# Ranking nanobody variants against CutA

The target is CutA, a bacterial divalent-cation tolerance protein. The site considered here combines parts of its strands, a helix and neighbouring loops, and the binder is a 117-residue nanobody (VHH).

Target sequence: MAPTALVVLTTLATDADARTLVTALLAERLIACGTLLPAGRSLYRWEGEVSEESEVVVLLKTDVSRWEALCRAVRERHPYEVPELLALRVDQGFEPYLSWLTSEVVG

Starting binder sequence: QLQLVESGGGLVQAGGSLRLSCTASGSYLGMGWFRQGPGKEREFVAVIRIRGDETYYVDSVKGRFTISRDNAKNTLYLQMNSLKSEDTAVYYCAANNNRRRRDLAYWGKGTRVTVSS

Structure prediction before any mutation:
């Protein structure tokens, strides 16, 4: 059976902002885990030119059943007007980890 | 770079109605109305964000003011009904076009609304 787990990508401007968001999402049981990567660089087109900004990439681990609630919470709590919020479906996973993940967000 | 032009202000009697317009020179993500009364600080009135389904109002105007937009005309409206003397102010349109920020960085020059008793 295919896992229902999601890895959700988002970015924030600072580690402090990322910690604040992840902590709130954990408290609401919308995610089982949030992994903050060291700050990286995002390059993108802005007003006709390529811009570069420092961003913290966050990997949120959750379940499909929480997706709509997660979107609502991110819309409310994420400091960006239009945040990156990309869900990647987990194709295969270590079953004990998947079971733990589900129990954290469903239970 | 993003320019906002308000229109529709004027003199109106208490209890009356007025519709303000704000036309944007380019794309935006969120757009709203603020006002500044005589001798007061600028205050939030209403905002419409992503997709037009998310509207927020200050308590003092709820039920009386309606924010809306016409995407084809790149224009934001504020329908003001049941106007009161305390609604007298310069009304400013403000917008954001940067997805990484929520603050409204672009502002119009304002349009004056005077509500007479």
């Amino acid at each position: 059976m295919a896992p229902t787990a999601l890895v959700v990508l988002t970015t924030l401007a600072t580690d402090a902002d990322a910690r604040t968001l992840v902590t709130a999402l954990l408290a609401e049981r919308l995610i089982a885990c949030g992994t903050l990567l060291p700050a990286g660089r995002s390059l993108y087109r802005w007003e006709g030119e390529v811009s570069e900004e420092s961003e913290v990439v966050v990997l949120l681990k959750t379940d499909v059943s929480r997706w709509e609630a997660l979107c609502r919470a991110v819309r409310e709590r994420h400091p960006y007007e239009v945040p990156e919020l990309l869900a990647l479906r987990v194709d295969q996973g270590f079953e004990p980890y998947l079971s733990w993940l589900t129990s954290e967000v469903v239970g | 770079q993003l320019q906002l032009v308000e229109s529709g202000g004027g003199l109106v009697q208490a209890g009356g109605s007025l519709r303000l317009s704000c036309t944007a020179s380019g794309s935006y993500l969120g757009m709203g109305w603020f006002r500044q009364g005589p001798g007061k600080e600028r205050e939030f009135v209403a905002v419409i964000r992503i997709r037009g389904d998310e509207t927020y109002y200050v308590d003092s105007v709820k039920g009386r003011f309606t924010i809306s937009r016409d995407n084809a005309k790149n224009t934001l409206y504020l329908q003001m009904n049941s106007l009161k003397s305390e609604d007298t102010a310069v009304y400013y349109c403000a917008a954001n076009n940067n997805r990484r920020r929520r603050d409204l960085a672009y502002w119009g020059k304002g349009t004056r609304v005077t509500v007479s008793s």

On CutA, the site includes strand residues Tyr44, Trp46 and Glu55, helix residue Arg75, and a loop running from His78 to Glu84. Numbering is sequential along each chain and does not follow an antibody scheme. All structures and binding outcomes here are computed, not measured in the lab.

Each mutant changes the binder, mainly in its recognition loops (CDR1 to CDR3). It is made from and compared with the baseline, the best design so far.

## Mutant 1: G52Y

After G52Y, does the binder bind CutA more or less avidly?

Prediction: More avidly, it seems. Gly52, in CDR2, makes no lasting contact. Tyrosine rests against target Arg75 and hydrogen-bonds to the backbone of target Glu81, probably filling space that glycine leaves empty. Nearby contacts shift, with binder Arg51 replacing binder Leu29 against target Val82. G52Y enters the baseline.

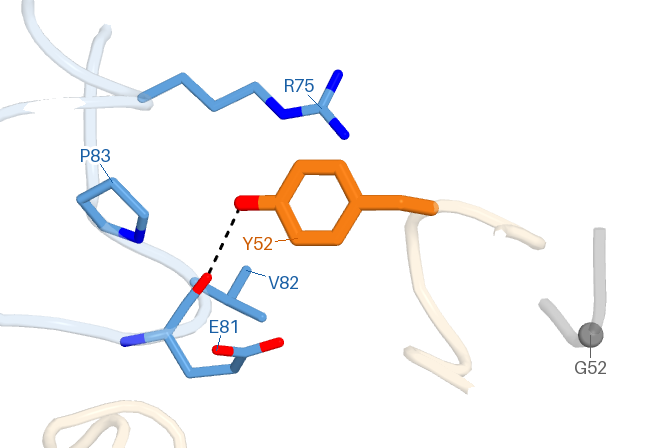
G52Y near target Arg75, Glu81 and Val82, with the old binder laid onto the new pose, the old residue gray, the new one orange and target residues blue. Only one of the repeated predictions is pictured each time, with dashes for its possible hydrogen bonds; the text counts only contacts that most of the models share.

## Mutant 2: R100I and R101S

Do R100I and R101S reduce the binder's affinity for CutA?

Prediction: Yes, affinity seems to fall sharply. In the baseline's CDR3, Arg100 lies against target Tyr44, Glu53, Glu55 and Tyr80 and forms a salt bridge with Glu55, while binder Arg101 only grazes the target. The mutant cannot be placed reliably on CutA. Losing the salt bridge is a plausible cause, but the two changes cannot be separated here. Neither is kept.

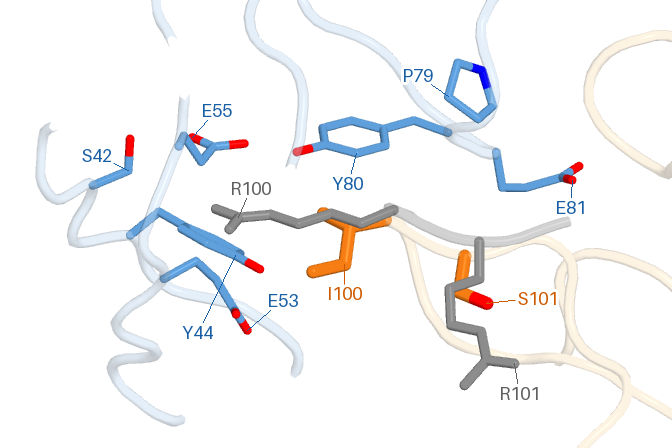
R100I and R101S, with target Tyr44, Glu53, Glu55 and Tyr80.

## Mutant 3: R99I and R100K

Are R99I and R100K deleterious to binding?

Prediction: Yes, severely. Binder Arg99 pairs its backbone with those of target Glu81 and Val82, while its side chain hydrogen-bonds to the Val82 backbone. Isoleucine cannot make that side-chain bond, and lysine at 100 keeps the charge but lacks arginine's flat guanidinium group. Either loss could explain why no dependable pose emerges. The baseline stands.

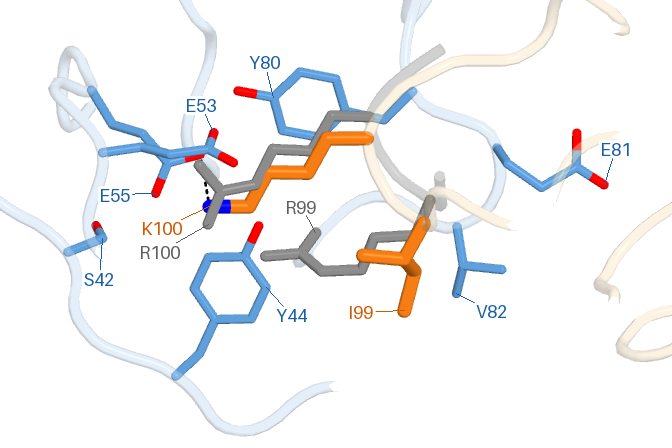
R99I and R100K, with target Tyr44, Glu55, Glu81 and Val82.

## Mutant 4: R99M

With R99M alone, does the binder hold CutA more or less avidly?

Prediction: Far less avidly, it seems. Methionine is long and flexible, but it has no charge and cannot donate a side-chain hydrogen bond to target Val82. The binding pose becomes uncertain, suggesting that length alone is insufficient. Arg99 stays.

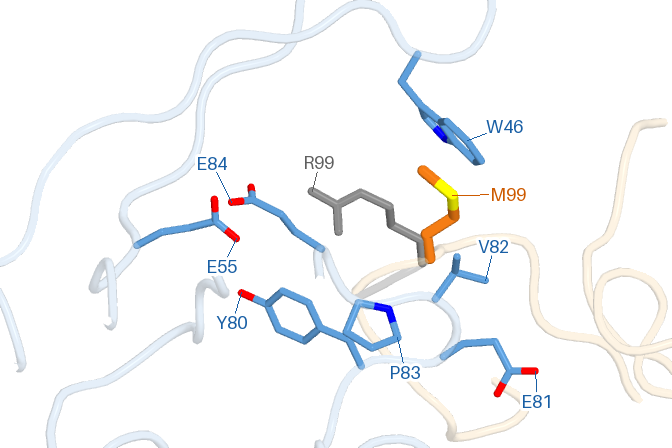
R99M beside target Trp46, Glu81 and Val82.

## Mutant 5: R99N

Does R99N reduce affinity for CutA?

Prediction: Yes, affinity seems to drop steeply. Asparagine can donate hydrogen bonds, yet again no convincing complex results. This short, neutral side chain may be unable to reach the target Val82 backbone as arginine does. The change is set aside.

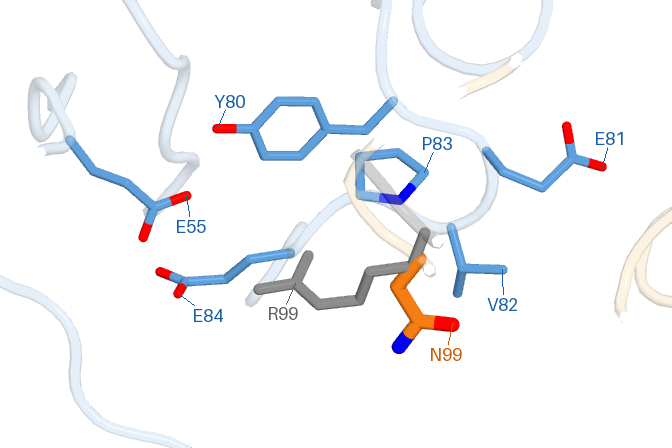
R99N alongside target Tyr80, Glu81 and Val82.

## Mutant 6: R99K

Is R99K deleterious to binding?

Prediction: Yes, though less so than methionine or asparagine. Lys99 preserves the backbone pairing and the contact with target Val82, and also touches target Tyr44 and Trp46. However, the side-chain hydrogen bond to Val82 disappears, as does the packing of binder Arg100 against target Glu55. A long, positive side chain apparently does part of the job, with the guanidinium group supplying the rest. The baseline keeps Arg99.

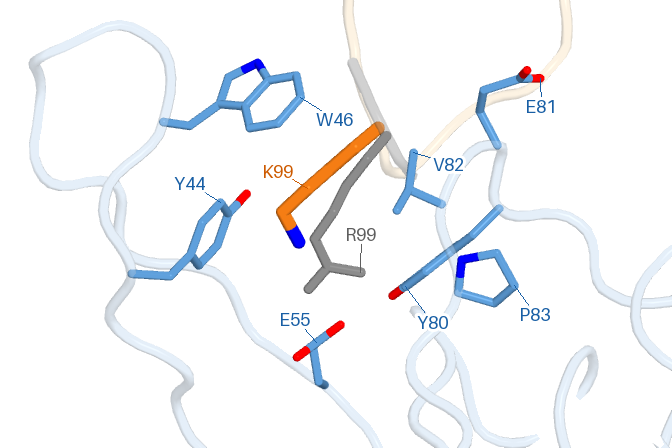
R99K among target Tyr44, Trp46, Glu81 and Val82.

## Mutant 7: R51K

After R51K, does the binder bind more or less avidly?

Prediction: Apparently neither; binding looks about the same. Both side chains at this CDR2 position lean on target Val82, so the guanidinium group seems dispensable here. Shifts elsewhere, including a new hydrogen bond from binder Arg100 to target Tyr44, bring no clear benefit. R51K is not carried forward.

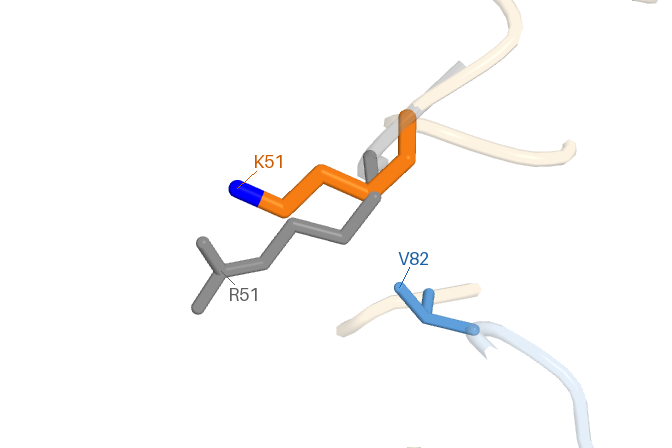
R51K next to target Val82.

## Mutant 8: Y52N

Does Y52N lower the binder's affinity?

Prediction: Yes, affinity seems to decrease. Asn52 still meets target Arg75 but lacks tyrosine's hydrogen bond to the target Glu81 backbone, probably because it is too short. Binder Arg51 also cedes its contact with target Val82 to binder Leu29. Tyr52 is retained.

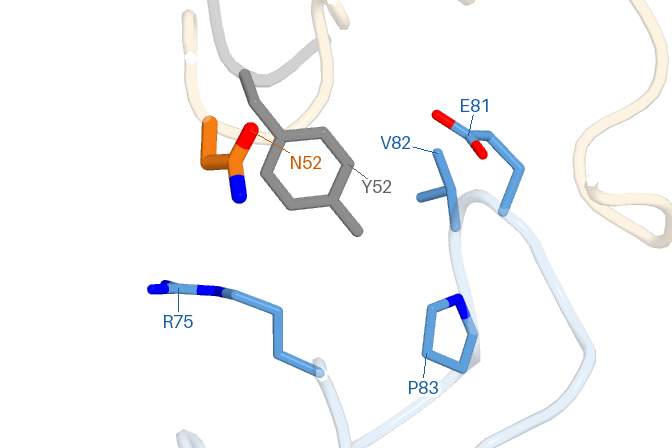
Y52N near target Arg75, Glu81 and Val82.

## Mutant 9: E54D and R102I

Are E54D and R102I deleterious to binding?

Prediction: Yes, strongly. In the baseline, CDR2 residue Glu54 forms a salt bridge with target Arg75, and CDR3 residue Arg102 hydrogen-bonds to the backbones of target Arg75, His78 and Tyr80. Aspartate shortens the acidic side chain, while isoleucine removes the side-chain donors. With no trustworthy pose and two changes at once, the cause remains open. Both are dropped.

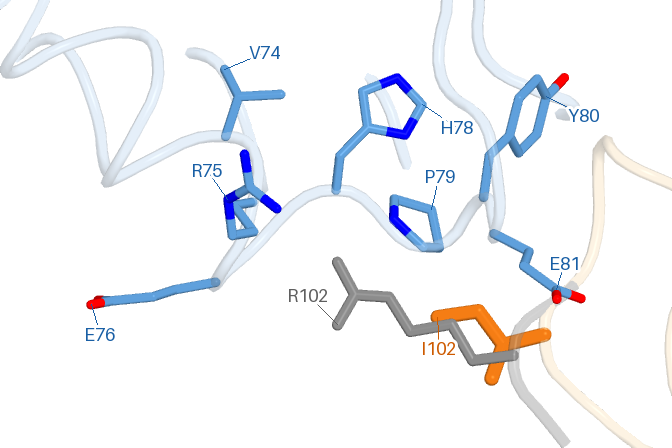
R102I, with target Arg75, His78, Pro79 and Tyr80.

## Mutant 10: G30T and R49K

After G30T and R49K, is CutA bound more or less avidly?

Prediction: More avidly, it seems. Gly30, in CDR1, has no stable contact, whereas threonine's hydroxyl hydrogen-bonds to target Glu81. In CDR2, Lys49 behaves like the arginine it replaces, forming a salt bridge with target Glu81 while lying near the like charge of target Arg75. Binder Asn97 also gains contact with target Trp46. The new hydrogen bond may help, but neither change can be credited alone. Both join the baseline.

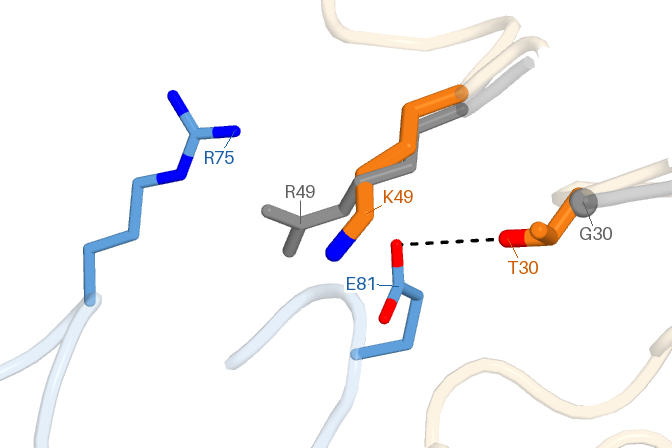
G30T and R49K, with target Arg75 and Glu81.

## Mutant 11: K49D and R101H

Do K49D and R101H reduce affinity for CutA?

Prediction: Yes, affinity seems to decrease greatly. Aspartate puts a negative charge where Lys49 pairs with target Glu81, and histidine replaces an arginine that only brushes target Pro79 to Glu81. No reliable pose is found. Repulsion from Glu81 is a reasonable inference, although R101H may contribute. The baseline is unchanged.

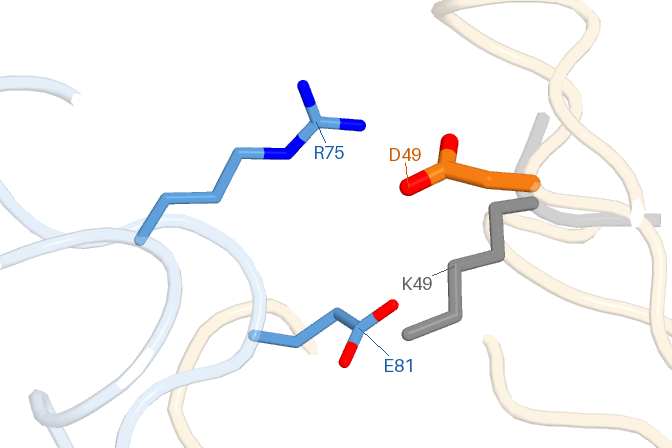
K49D near target Arg75 and Glu81.

## Mutant 12: R102M

Is R102M deleterious to binding?

Prediction: Yes, highly deleterious. Met102 lies along target Pro79, Tyr80 and Glu81, but arginine's hydrogen bonds to the backbones of target Arg75, His78 and Tyr80 are gone. Binder Arg51 and Asn97 lose contacts while binder Ser27 and Leu29 gain some. Nonpolar contact apparently cannot replace a group that donates to backbone carbonyls near the end of a helix. Arg102 stays.

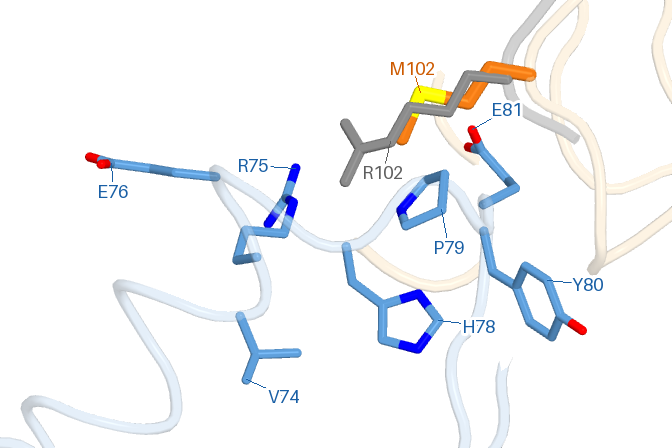
R102M beside target Arg75, His78, Pro79, Tyr80 and Glu81.

## Mutant 13: K49R and R99W

With K49R and R99W, does the binder bind more or less avidly?

Prediction: Much less avidly, it seems. Arg49 makes the same contacts as lysine. Trp99 keeps the backbone pairing and adds contact with target Tyr44, Trp46 and Tyr80, but loses the side-chain hydrogen bond to target Val82. Binder Arg51 and Asn97 also lose contacts. The single changes at 99 make R99W the likelier cause, though it is not tested alone. Neither change is adopted.

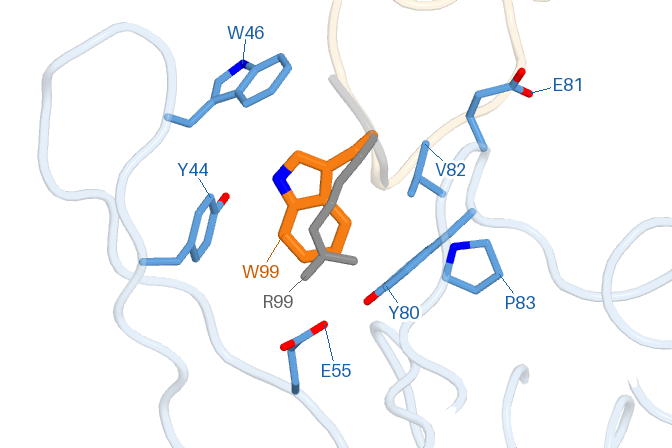
R99W among target Tyr44, Trp46, Tyr80 and Val82.

## Mutant 14: R100V

Does R100V reduce the binder's affinity?

Prediction: Yes, affinity seems to fall a long way. In this baseline, Arg100 forms salt bridges with target Glu53 and Glu55 and a hydrogen bond with target Tyr80. Valine's short, nonpolar side chain can supply none of these, and the mutant has no well-defined pose. This acidic patch appears to suit a long, positive partner. Arg100 remains.

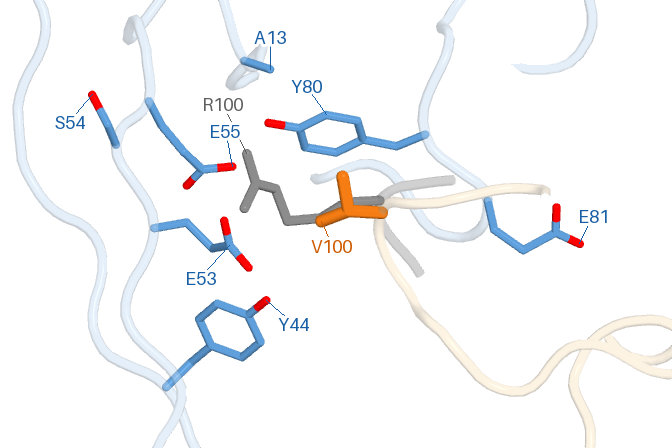
R100V, with target Tyr44, Glu53, Glu55 and Tyr80.

## Mutant 15: R51W

Is R51W deleterious to binding?

Prediction: No; it is advantageous. Like arginine and lysine, Trp51 sits against target Val82, but its broad ring may cover that nonpolar side chain better. Binder Tyr52 now reaches target Val82 too. Target Glu81 gains a salt bridge with binder Arg102 and loses its hydrogen bond with binder Thr30. R51W enters the baseline.

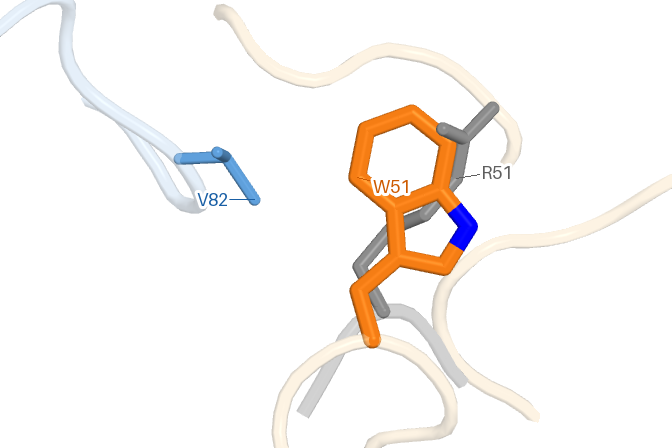
R51W next to target Val82.

## Mutant 16: Y52S

After Y52S, does the binder bind more or less avidly?

Prediction: Far less avidly, it seems. Serine keeps a hydroxyl but scarcely reaches target Arg75, and it loses both the contact with target Val82 and the bond to the target Glu81 backbone. Binder Thr30 regains its bond to Glu81 without making up the difference. Tyrosine's ring probably provides packing and positions the hydroxyl. Tyr52 stays.

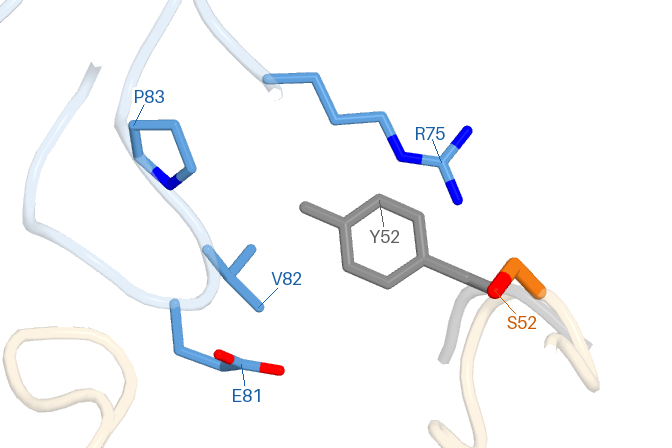
Y52S near target Arg75, Glu81 and Val82.

## Mutant 17: Y52I and E54M

Do Y52I and E54M reduce affinity for CutA?

Prediction: Yes, affinity seems to drop sharply. Ile52 makes only glancing contact with target Arg75 and loses tyrosine's interactions with target Glu81 and Val82. Met54 gives up the salt bridge to target Arg75 and finds no steady partner. Binder Thr30, Lys49 and Trp51 gain contacts with target Glu81, apparently without compensating. Either change may be responsible, and neither is kept.

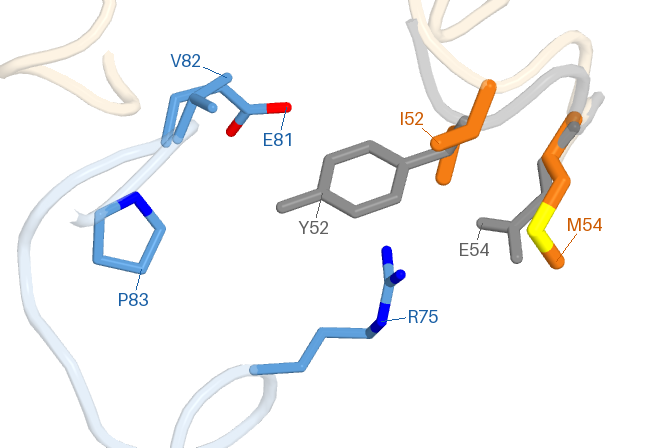
Y52I and E54M, with target Arg75, Glu81 and Val82.

## The top-ranked design

Mutant 15 ranks highest, carrying G30T, R49K, R51W and G52Y. It is predicted to bind far better than the starting design, with moderate confidence in the modelled interface.

Final binder sequence: QLQLVESGGGLVQAGGSLRLSCTASGSYLTMGWFRQGPGKEREFVAVIKIWYDETYYVDSVKGRFTISRDNAKNTLYLQMNSLKSEDTAVYYCAANNNRRRRDLAYWGKGTRVTVSS

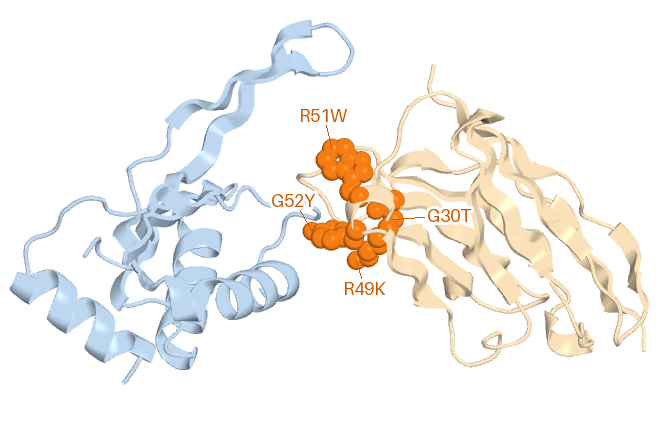
The whole final complex, with CutA pale blue, the binder pale orange and the side chains that differ from the start as orange spheres.

## What CutA wants from a binder

The predictions favor arginine at binder positions 99, 100 and 102. Arg99 and Arg102 donate hydrogen bonds to the target backbone between Arg75 and Val82, while Arg100 pairs with target Glu55 beside Tyr44 and Tyr80. At 99, even lysine falls short.

In CDR2, they favor tryptophan at 51 against target Val82, and tyrosine at 52 to reach both target Arg75 and the Glu81 backbone. The top design also pairs binder Lys49 with target Glu81 and binder Glu54 with target Arg75. Support for those charges, and for binder Thr30, is less direct because these positions change only alongside others.

The predictions argue against nonpolar replacements for the key arginines, short side chains at 52 and, more tentatively, a negative charge at 49. At this site, they favor added packing that leaves the hydrogen bonds to CutA's backbone intact.